Redesigning a nanobody against an actinomycete heavy metal-binding protein

An aspartate, the first of two in a row on a strand, stood out at the site studied on this heavy metal-binding protein from Actinomycetes. Beside it lay a helix on one side and further strands on the other. The binder was a 116-residue nanobody.

Target sequence: MTHVTFSTTGFTCPSCVKKIEKTVGRLAGVDDVAVMFNANKVRVTFDETAQQADTIARTIADLGYPVTATSRPVAV

Starting nanobody: QVQLVESGGGLVRTGGSLRLSCAASGSYIYIRSVKWYRQAPGLQREWIATIRRYGPDEYASSVEGRFTGSRENEETVYLYLNNLEPEDTAVYYCEVFDIELVRSYWGQGTQVTVSS

Predicted complex (target, then binder):
């Protein structure tokens, strides 16, 4: 499993938390997702054989929340 | 600090059922996804299930169709063990990965013993 943190923008109300967590959490290979609303970050744990960080970042951006940085992957 | 407690183990006959629980203790703790493992005597610890907050639950082939996870609430997850066989005898553990702290927590384990 791989853990990645995405830095984001556009968090203007709490409804983005539910939208991001449900959409990202249902992607293939994703074990868990947490939106850190006040920190402007999204943390994701996923299986690198079934999912890629770039795809997750694109998914977040497509919801209206541009990804400004992606952390180095950490094996967990 | 999160502390996990597994419970619900015991002695049952072949074909019996048990409900294991994985519960966070100490404060209002937010459990997202849980992994279940077991370790039989003389064997390595084996992954058996992942119970996700979002997306589908996942099971090892050795238990698929017999074991089912469910979420009770934000602090407790269950694993239902049905149609138990002697080969299911093991200590059962839950692991919670705290995605916000990037850190794993384990319980102490609960013993399951299946007699013929």
């Amino acid at each position: 499993m791989t853990h990645v943190t995405f830095s984001t923008t556009g968090f203007t109300c709490p409804s983005c938390v539910k939208k991001i967590e449900k959409t990202v959490g249902r992607l293939a290979g994703v074990d868990d997702v947490a939106v850190m609303f006040n920190a402007n970050k999204v943390r994701v744990t996923f299986d690198e054989t079934a999912q890629q960080a770039d795809t997750i970042a694109r998914t977040i951006a497509d919801l209206g929340y541009p990804v400004t940085a992606t952390s180095r992957p950490v094996a967990v | 600090q999160v502390q996990l407690v597994e419970s619900g183990g015991g002695l049952v006959r072949t074909g019996g059922s048990l409900r294991l629980s994985c519960a966070a203790s100490g404060s209002y703790i937010y459990i997202r996804s849980v992994k279940w493992y077991r370790q039989a005597p003389g064997l390595q610890r084996e992954w058996i299930a992942t119970i996700r907050r979002y997306g589908p639950d996942e099971y090892a082939s050795s238990v698929e169709g017999r074991f089912t996870g469910s979420r009770e609430n934000e602090e407790t997850v269950y694993l239902y063990l049905n149609n138990l066989e002697p080969e299911d005898t093991a200590v059962y553990y839950c692991e919670v990965f705290d995605i916000e702290l990037v850190r794993s927590y384990w319980g102490q384990g609960t013993q399951v013993t299946v007699s013929s």

All structures and outcomes here are computed predictions, plausible but not verified by measurement. Residues are numbered sequentially along each chain, not by an antibody scheme.

At the start, the binder's Lys35 and Arg52 formed salt bridges with that aspartate, target Asp31. Its Arg32, Arg53 and Tyr54 met Glu21 on the target helix, while CDR3 lay across the strands. Each round was built on the running best and compared with it.

Round 1 made the CDR1 replacement K35Y, which was expected to reduce affinity greatly. Lys35 had been paired with target Asp31, and the variant could not be placed on the target reliably. A bulky, uncharged ring was probably a poor partner for that carboxylate. The starting design was kept.

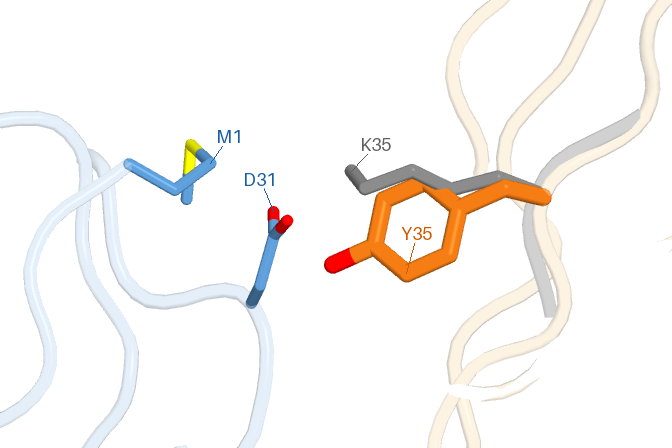
K35Y laid onto the earlier pose near target Met1 and Asp31, with the old side chain gray, the new one orange and target residues blue. These views use one predicted model apiece and draw its polar contacts as dashes; a bond that most other predictions lack is treated as absent in the text.

Round 2 combined S33V in CDR1 with E100R in CDR3, and predicted binding improved. The binder's Val33 still rested on target Asp32 but lost serine's hydrogen bond to the Asp31 backbone. Arg100 kept its main-chain hydrogen bond to target Arg43 and now also lay against Ala34 and Met36. Binder Arg32 gained a salt bridge with Asp32, and Gly55 a backbone hydrogen bond with target Gly25. A long, positive side chain may suit this partly acidic face, although neither replacement was tested alone. Both were carried forward.

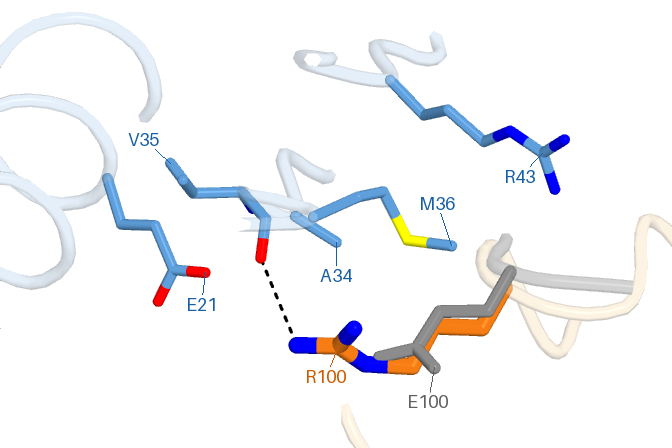
E100R with target Glu21, Ala34, Val35, Met36 and Arg43.

In round 3, R32K with R100F was predicted to bind more weakly. Lys32 reproduced the arginine's contacts, including salt bridges with target Glu21 and Asp32. Phe100 still covered target Ala34 but no longer Met36, and binder Tyr54 lost its hydrogen bond to Glu21. The contacts pointed toward position 100 without proving it responsible. The pair was dropped.

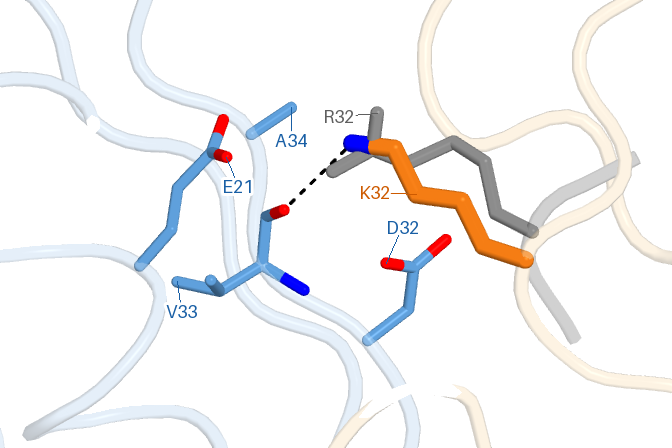
R32K with target Glu21, Asp32, Val33 and Ala34.

Round 4 paired R32K with F97V in CDR3, and predicted affinity fell steeply. No dependable binding mode emerged. Phe97 had covered target Thr45 and Val76, which a short valine might fail to reach. Since Lys32 had preserved its contacts in round 3, the lost ring was the likelier cause, though this was not isolated. Neither was kept.

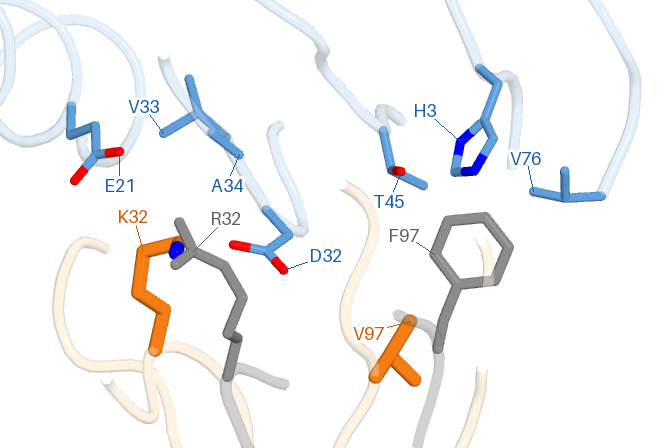
R32K and F97V with target His3, Glu21, Asp32, Thr45 and Val76.

The CDR3 replacement S104H, in round 5, was expected to enhance affinity. Ser104 had made no lasting contact, and histidine only grazed target Val76. Meanwhile, the binder's Arg52 and Gly55 lost hydrogen bonds to the backbone of target Val30 and Gly25, respectively. The contacts did not explain the gain. His104 joined the running best.

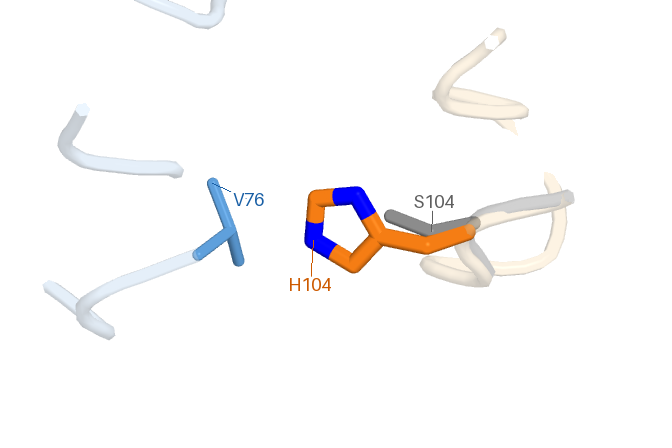
S104H beside target Val76.

With R32N in round 6, predicted binding was reduced. Asparagine hydrogen-bonded to target Asp32 and stayed against it, but the salt bridges with Glu21 and Asp32 and the bond to the target's Val33 backbone were gone. Binder Arg100 also left Met36. The short amide apparently gave up arginine's interactions without enough in return, and was set aside.

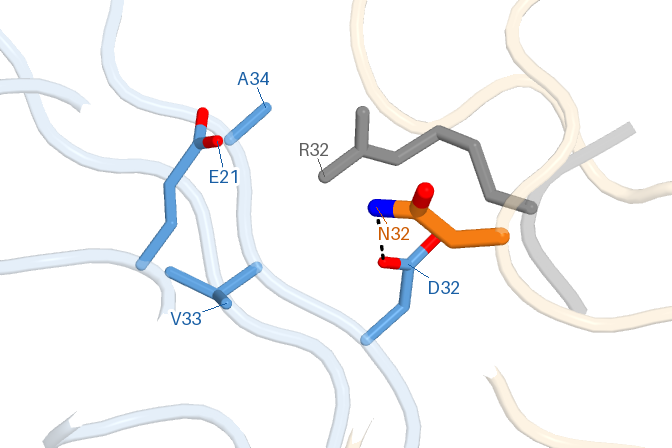
R32N with target Glu21, Asp32, Val33 and Ala34.

Round 7 tried Y54F in CDR2, which was predicted to be neutral. The ring still lay along target Glu21, Lys22 and Gly25. The hydroxyl's hydrogen bond to Glu21 disappeared, while binder Arg53 formed a salt bridge with that glutamate. The hydroxyl therefore seemed dispensable, or at least easy to compensate for. Tyr54 stayed.

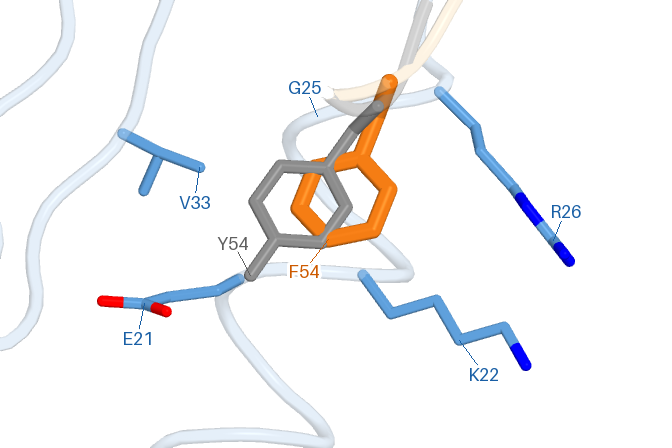
Y54F with target Glu21, Lys22, Gly25, Arg26 and Val33.

Round 8 introduced R32Y and the reversion V33S, and predicted affinity rose. Tyr32 made no persistent contact, giving up all of the arginine's, but Ser33 again hydrogen-bonded to the backbone of target Asp31. Elsewhere, binder Arg100 took up a salt bridge with Glu21, Arg52 regained the Val30 backbone, and Ile99 reached target His3. Position 32 evidently needed no charge when other contacts could make up the loss, though the two replacements could not be credited separately. Both entered the running best.

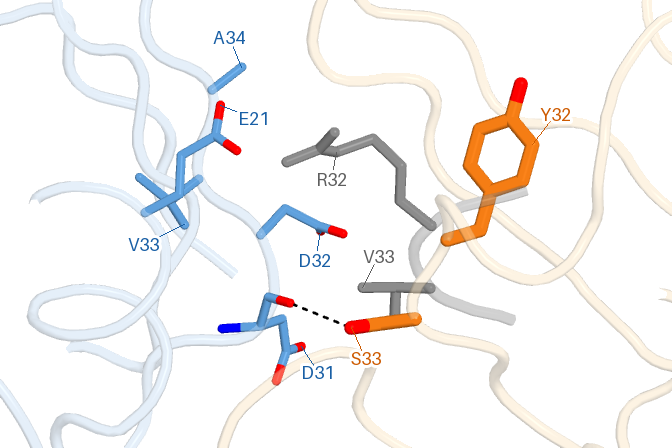
R32Y and V33S with target Glu21, Asp31, Asp32, Val33 and Ala34.

Y54S, in round 9, was predicted to be strongly deleterious. The tyrosine had spanned target Glu21, Lys22, Gly25 and Val33, whereas serine only brushed Gly25 and Val30. Binder Ile99 also lost His3 and Thr45. Together with round 7, this suggested that the ring was what mattered, probably because glycine leaves room on a helix for a broad, flat group. Serine was rejected.

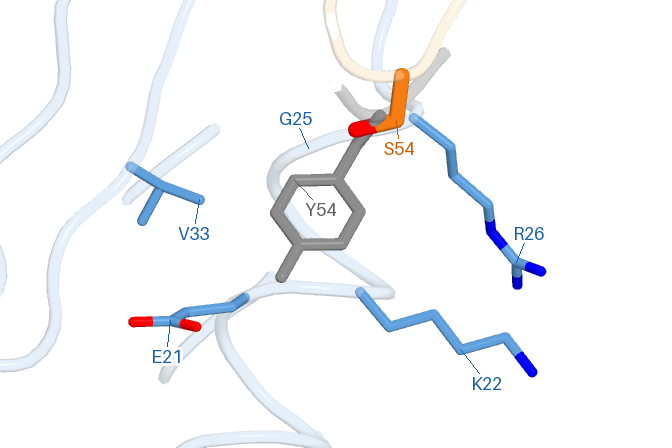
Y54S with target Glu21, Lys22, Gly25, Arg26 and Val33.

Round 10 made F97R, and the variant was predicted to bind far more weakly. Phenylalanine's seat on target Thr45 and Val76 gave way to glancing contacts with Met1, Asp32 and Val76. Binder Ser33 shifted from Asp31 to Asp32, and Ile99 lost His3 and Thr45. As in round 4, this largely nonpolar patch appeared to favor the ring, which was retained.

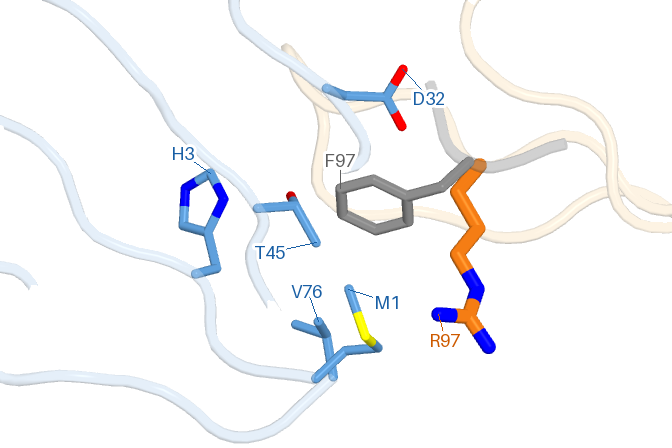
F97R with target Met1, His3, Asp32, Thr45 and Val76.

In round 11, H104I sharply reduced predicted binding. The faint contact with target Val76 vanished, and binder Ile99 lost His3. Such small changes did not account for so large an effect. Histidine may help shape CDR3 in a way that serine and isoleucine do not. It was kept.

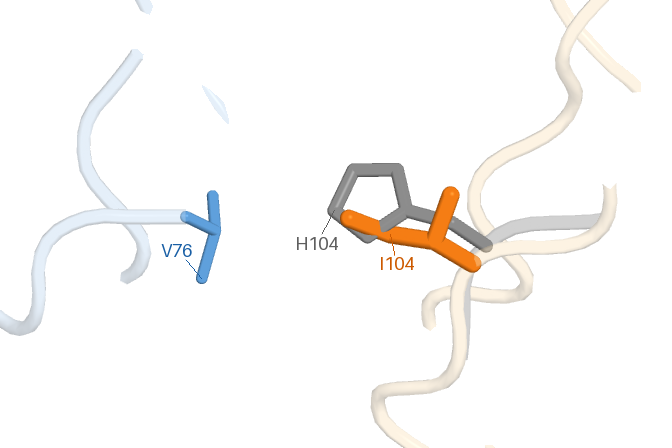
H104I near target Val76.

Round 12 combined R52K in CDR2 with R100P, a pair expected to reduce affinity substantially. Lys52 lost the salt bridge with target Asp31 and bonded to the backbone of Gly25, Leu27 and Val30. Pro100 kept Ala34 and the main-chain bond to Arg43, but lost Glu21 and Met36. Neighboring Ile99 came away from target His3 and Val44. A short, rigid proline may have disturbed the loop, but the blame could not be divided. Both arginines remained.

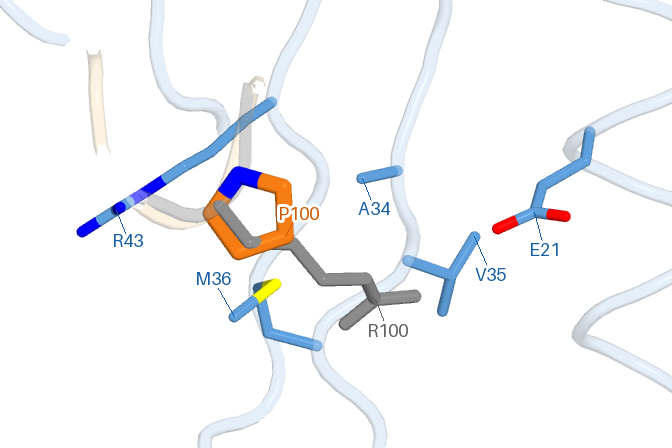
R100P with target Glu21, Ala34, Val35, Met36 and Arg43.

Predicted affinity fell a long way with G55D in round 13. This CDR2 glycine had sat lightly against target Gly25 and Arg26, and the variant yielded no trustworthy complex. A side chain might crowd the end of the helix, or the turn might need glycine's backbone freedom. The replacement was discarded.

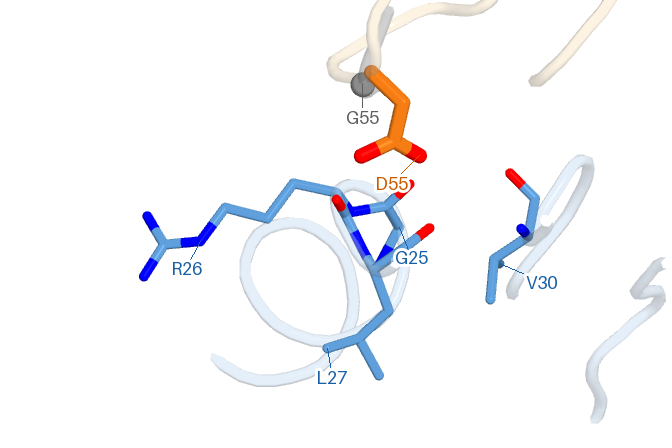
G55D laid onto the earlier pose, with target Gly25, Arg26, Leu27 and Val30.

Round 14 tested I99L in CDR3, which was predicted to be highly deleterious. Isoleucine had nestled among target His3, Asp32, Val33, Arg43, Val44 and Thr45. Leucine kept most of these, adding Ala34 and a main-chain bond to Arg43, but lost His3. Binder Arg100 also let go of Glu21 and Ala34. Moving the branch point outward seemed to spoil a close fit, so Ile99 stayed.

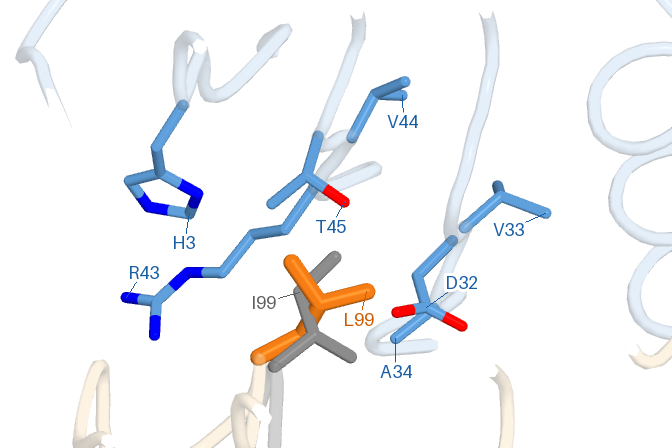
I99L with target His3, Asp32, Val33, Ala34, Arg43, Val44 and Thr45.

In round 15, R52N with I99V left predicted binding greatly reduced. The variant had no convincing placement on the target. Asparagine lacks the charge and reach with which Arg52 had held target Asp31 and the Val30 backbone, and valine would fill less of the Ile99 site. Either could have been responsible, and neither was carried forward.

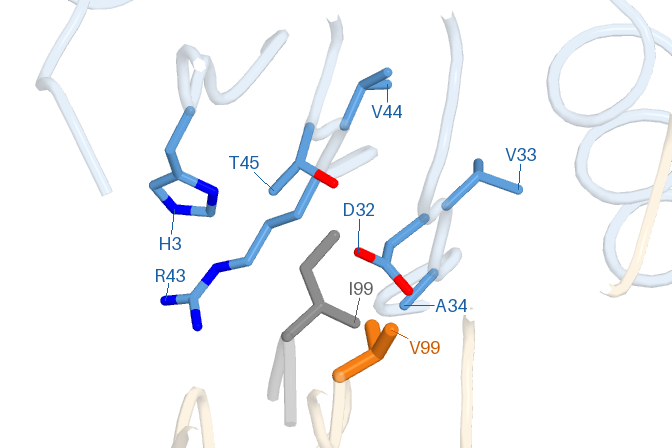
I99V laid onto the earlier pose, with target His3, Asp32, Val33, Arg43, Val44 and Thr45.

The CDR3 replacement in round 16, V102M, was predicted to be beneficial. Valine had only skimmed target His3, Arg43 and Val76, while methionine settled against His3 and Arg43. The binder also gained backbone hydrogen bonds from Ile99 to Arg43 and from Gly55 to Gly25. The longer, flexible side chain probably closed a gap at the rim of the interface. This variant became the running best.

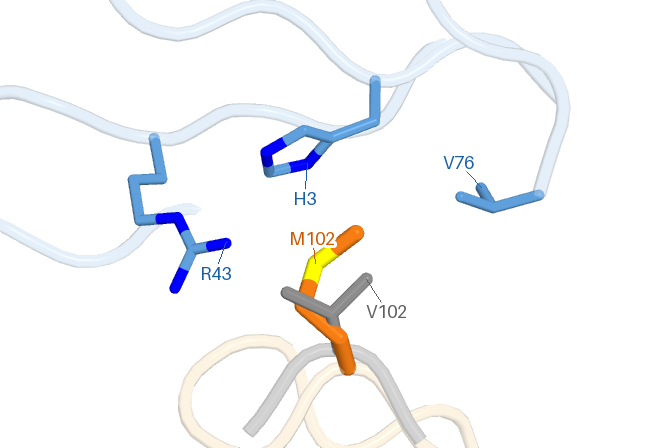
V102M with target His3, Arg43 and Val76.

Round 17 paired K35H with R52K, and predicted binding was essentially unchanged. Neither position kept its salt bridge with target Asp31. His35 hydrogen-bonded to it instead, and Lys52 bonded to the backbone of Gly25, Leu27 and Val30. Binder Arg53 gained a salt bridge with Asp32, while Met102 lost Arg43. Other polar contacts could apparently stand in for the charge pairs, and the tolerance of Lys52 here cast more suspicion on the proline of round 12. The running best did not change.

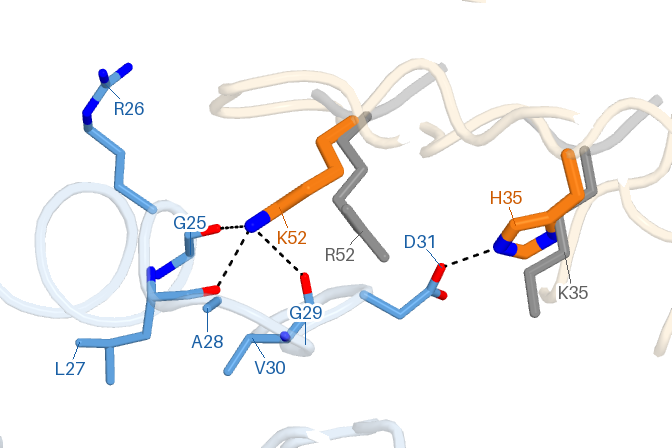
R52K and K35H with target residues Gly25 through Asp31.

Round 18 placed G55W and P56W in CDR2, and the variant was predicted to bind much more weakly. Trp55 leaned on target Arg26 and Ala28 but lost the backbone bond to Gly25. Trp56 had no stable contact, where proline had grazed Arg26. Binder Arg52 also lost the Val30 backbone, and Met102 lost Arg43. As in round 13, the turn seemed to have little tolerance for a side chain at 55, although losing the proline may have contributed. Both were dropped.

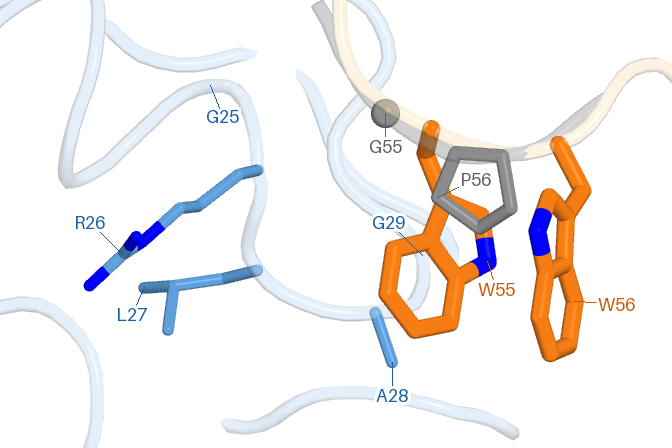
G55W and P56W with target residues Gly25 through Gly29.

The best design overall came from round 16 and differed from the start by R32Y, E100R, V102M and S104H. It had a confidently modelled interface and was predicted to bind far more tightly than the starting nanobody.

Final nanobody: QVQLVESGGGLVRTGGSLRLSCAASGSYIYIYSVKWYRQAPGLQREWIATIRRYGPDEYASSVEGRFTGSRENEETVYLYLNNLEPEDTAVYYCEVFDIRLMRHYWGQGTQVTVSS

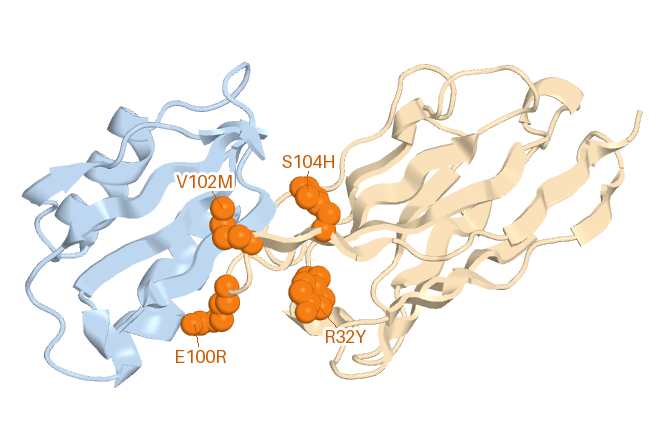
The final complex, with the target pale blue, the binder pale orange and side chains that differ from the start as orange spheres.

On the target's strands, the predictions favored a closely fitted, mostly nonpolar CDR3. That meant isoleucine at binder position 99, an aromatic ring at 97 over Thr45 and Val76, and methionine at 102 against His3 and Arg43. Arginine at 100 accompanied the better designs, and in the final one it lay on Ala34 and Met36 and bonded to the Val35 backbone. Histidine was preferred at 104, for reasons the contacts left unclear.

Around target Asp31, the predictions favored hydrogen-bond donors, supplied by the binder's Ser33, Lys35 and Arg52, with histidine at 35 and lysine at 52 tolerated together. On the target helix they favored tyrosine or phenylalanine at binder position 54, followed by glycine at 55. Position 32 did not have to touch the target. They argued against tyrosine at 35, asparagine at 32, a small residue at 54, added bulk or charge at 55, losing the ring at 97, isoleucine at 104, and even a change as conservative as leucine at 99.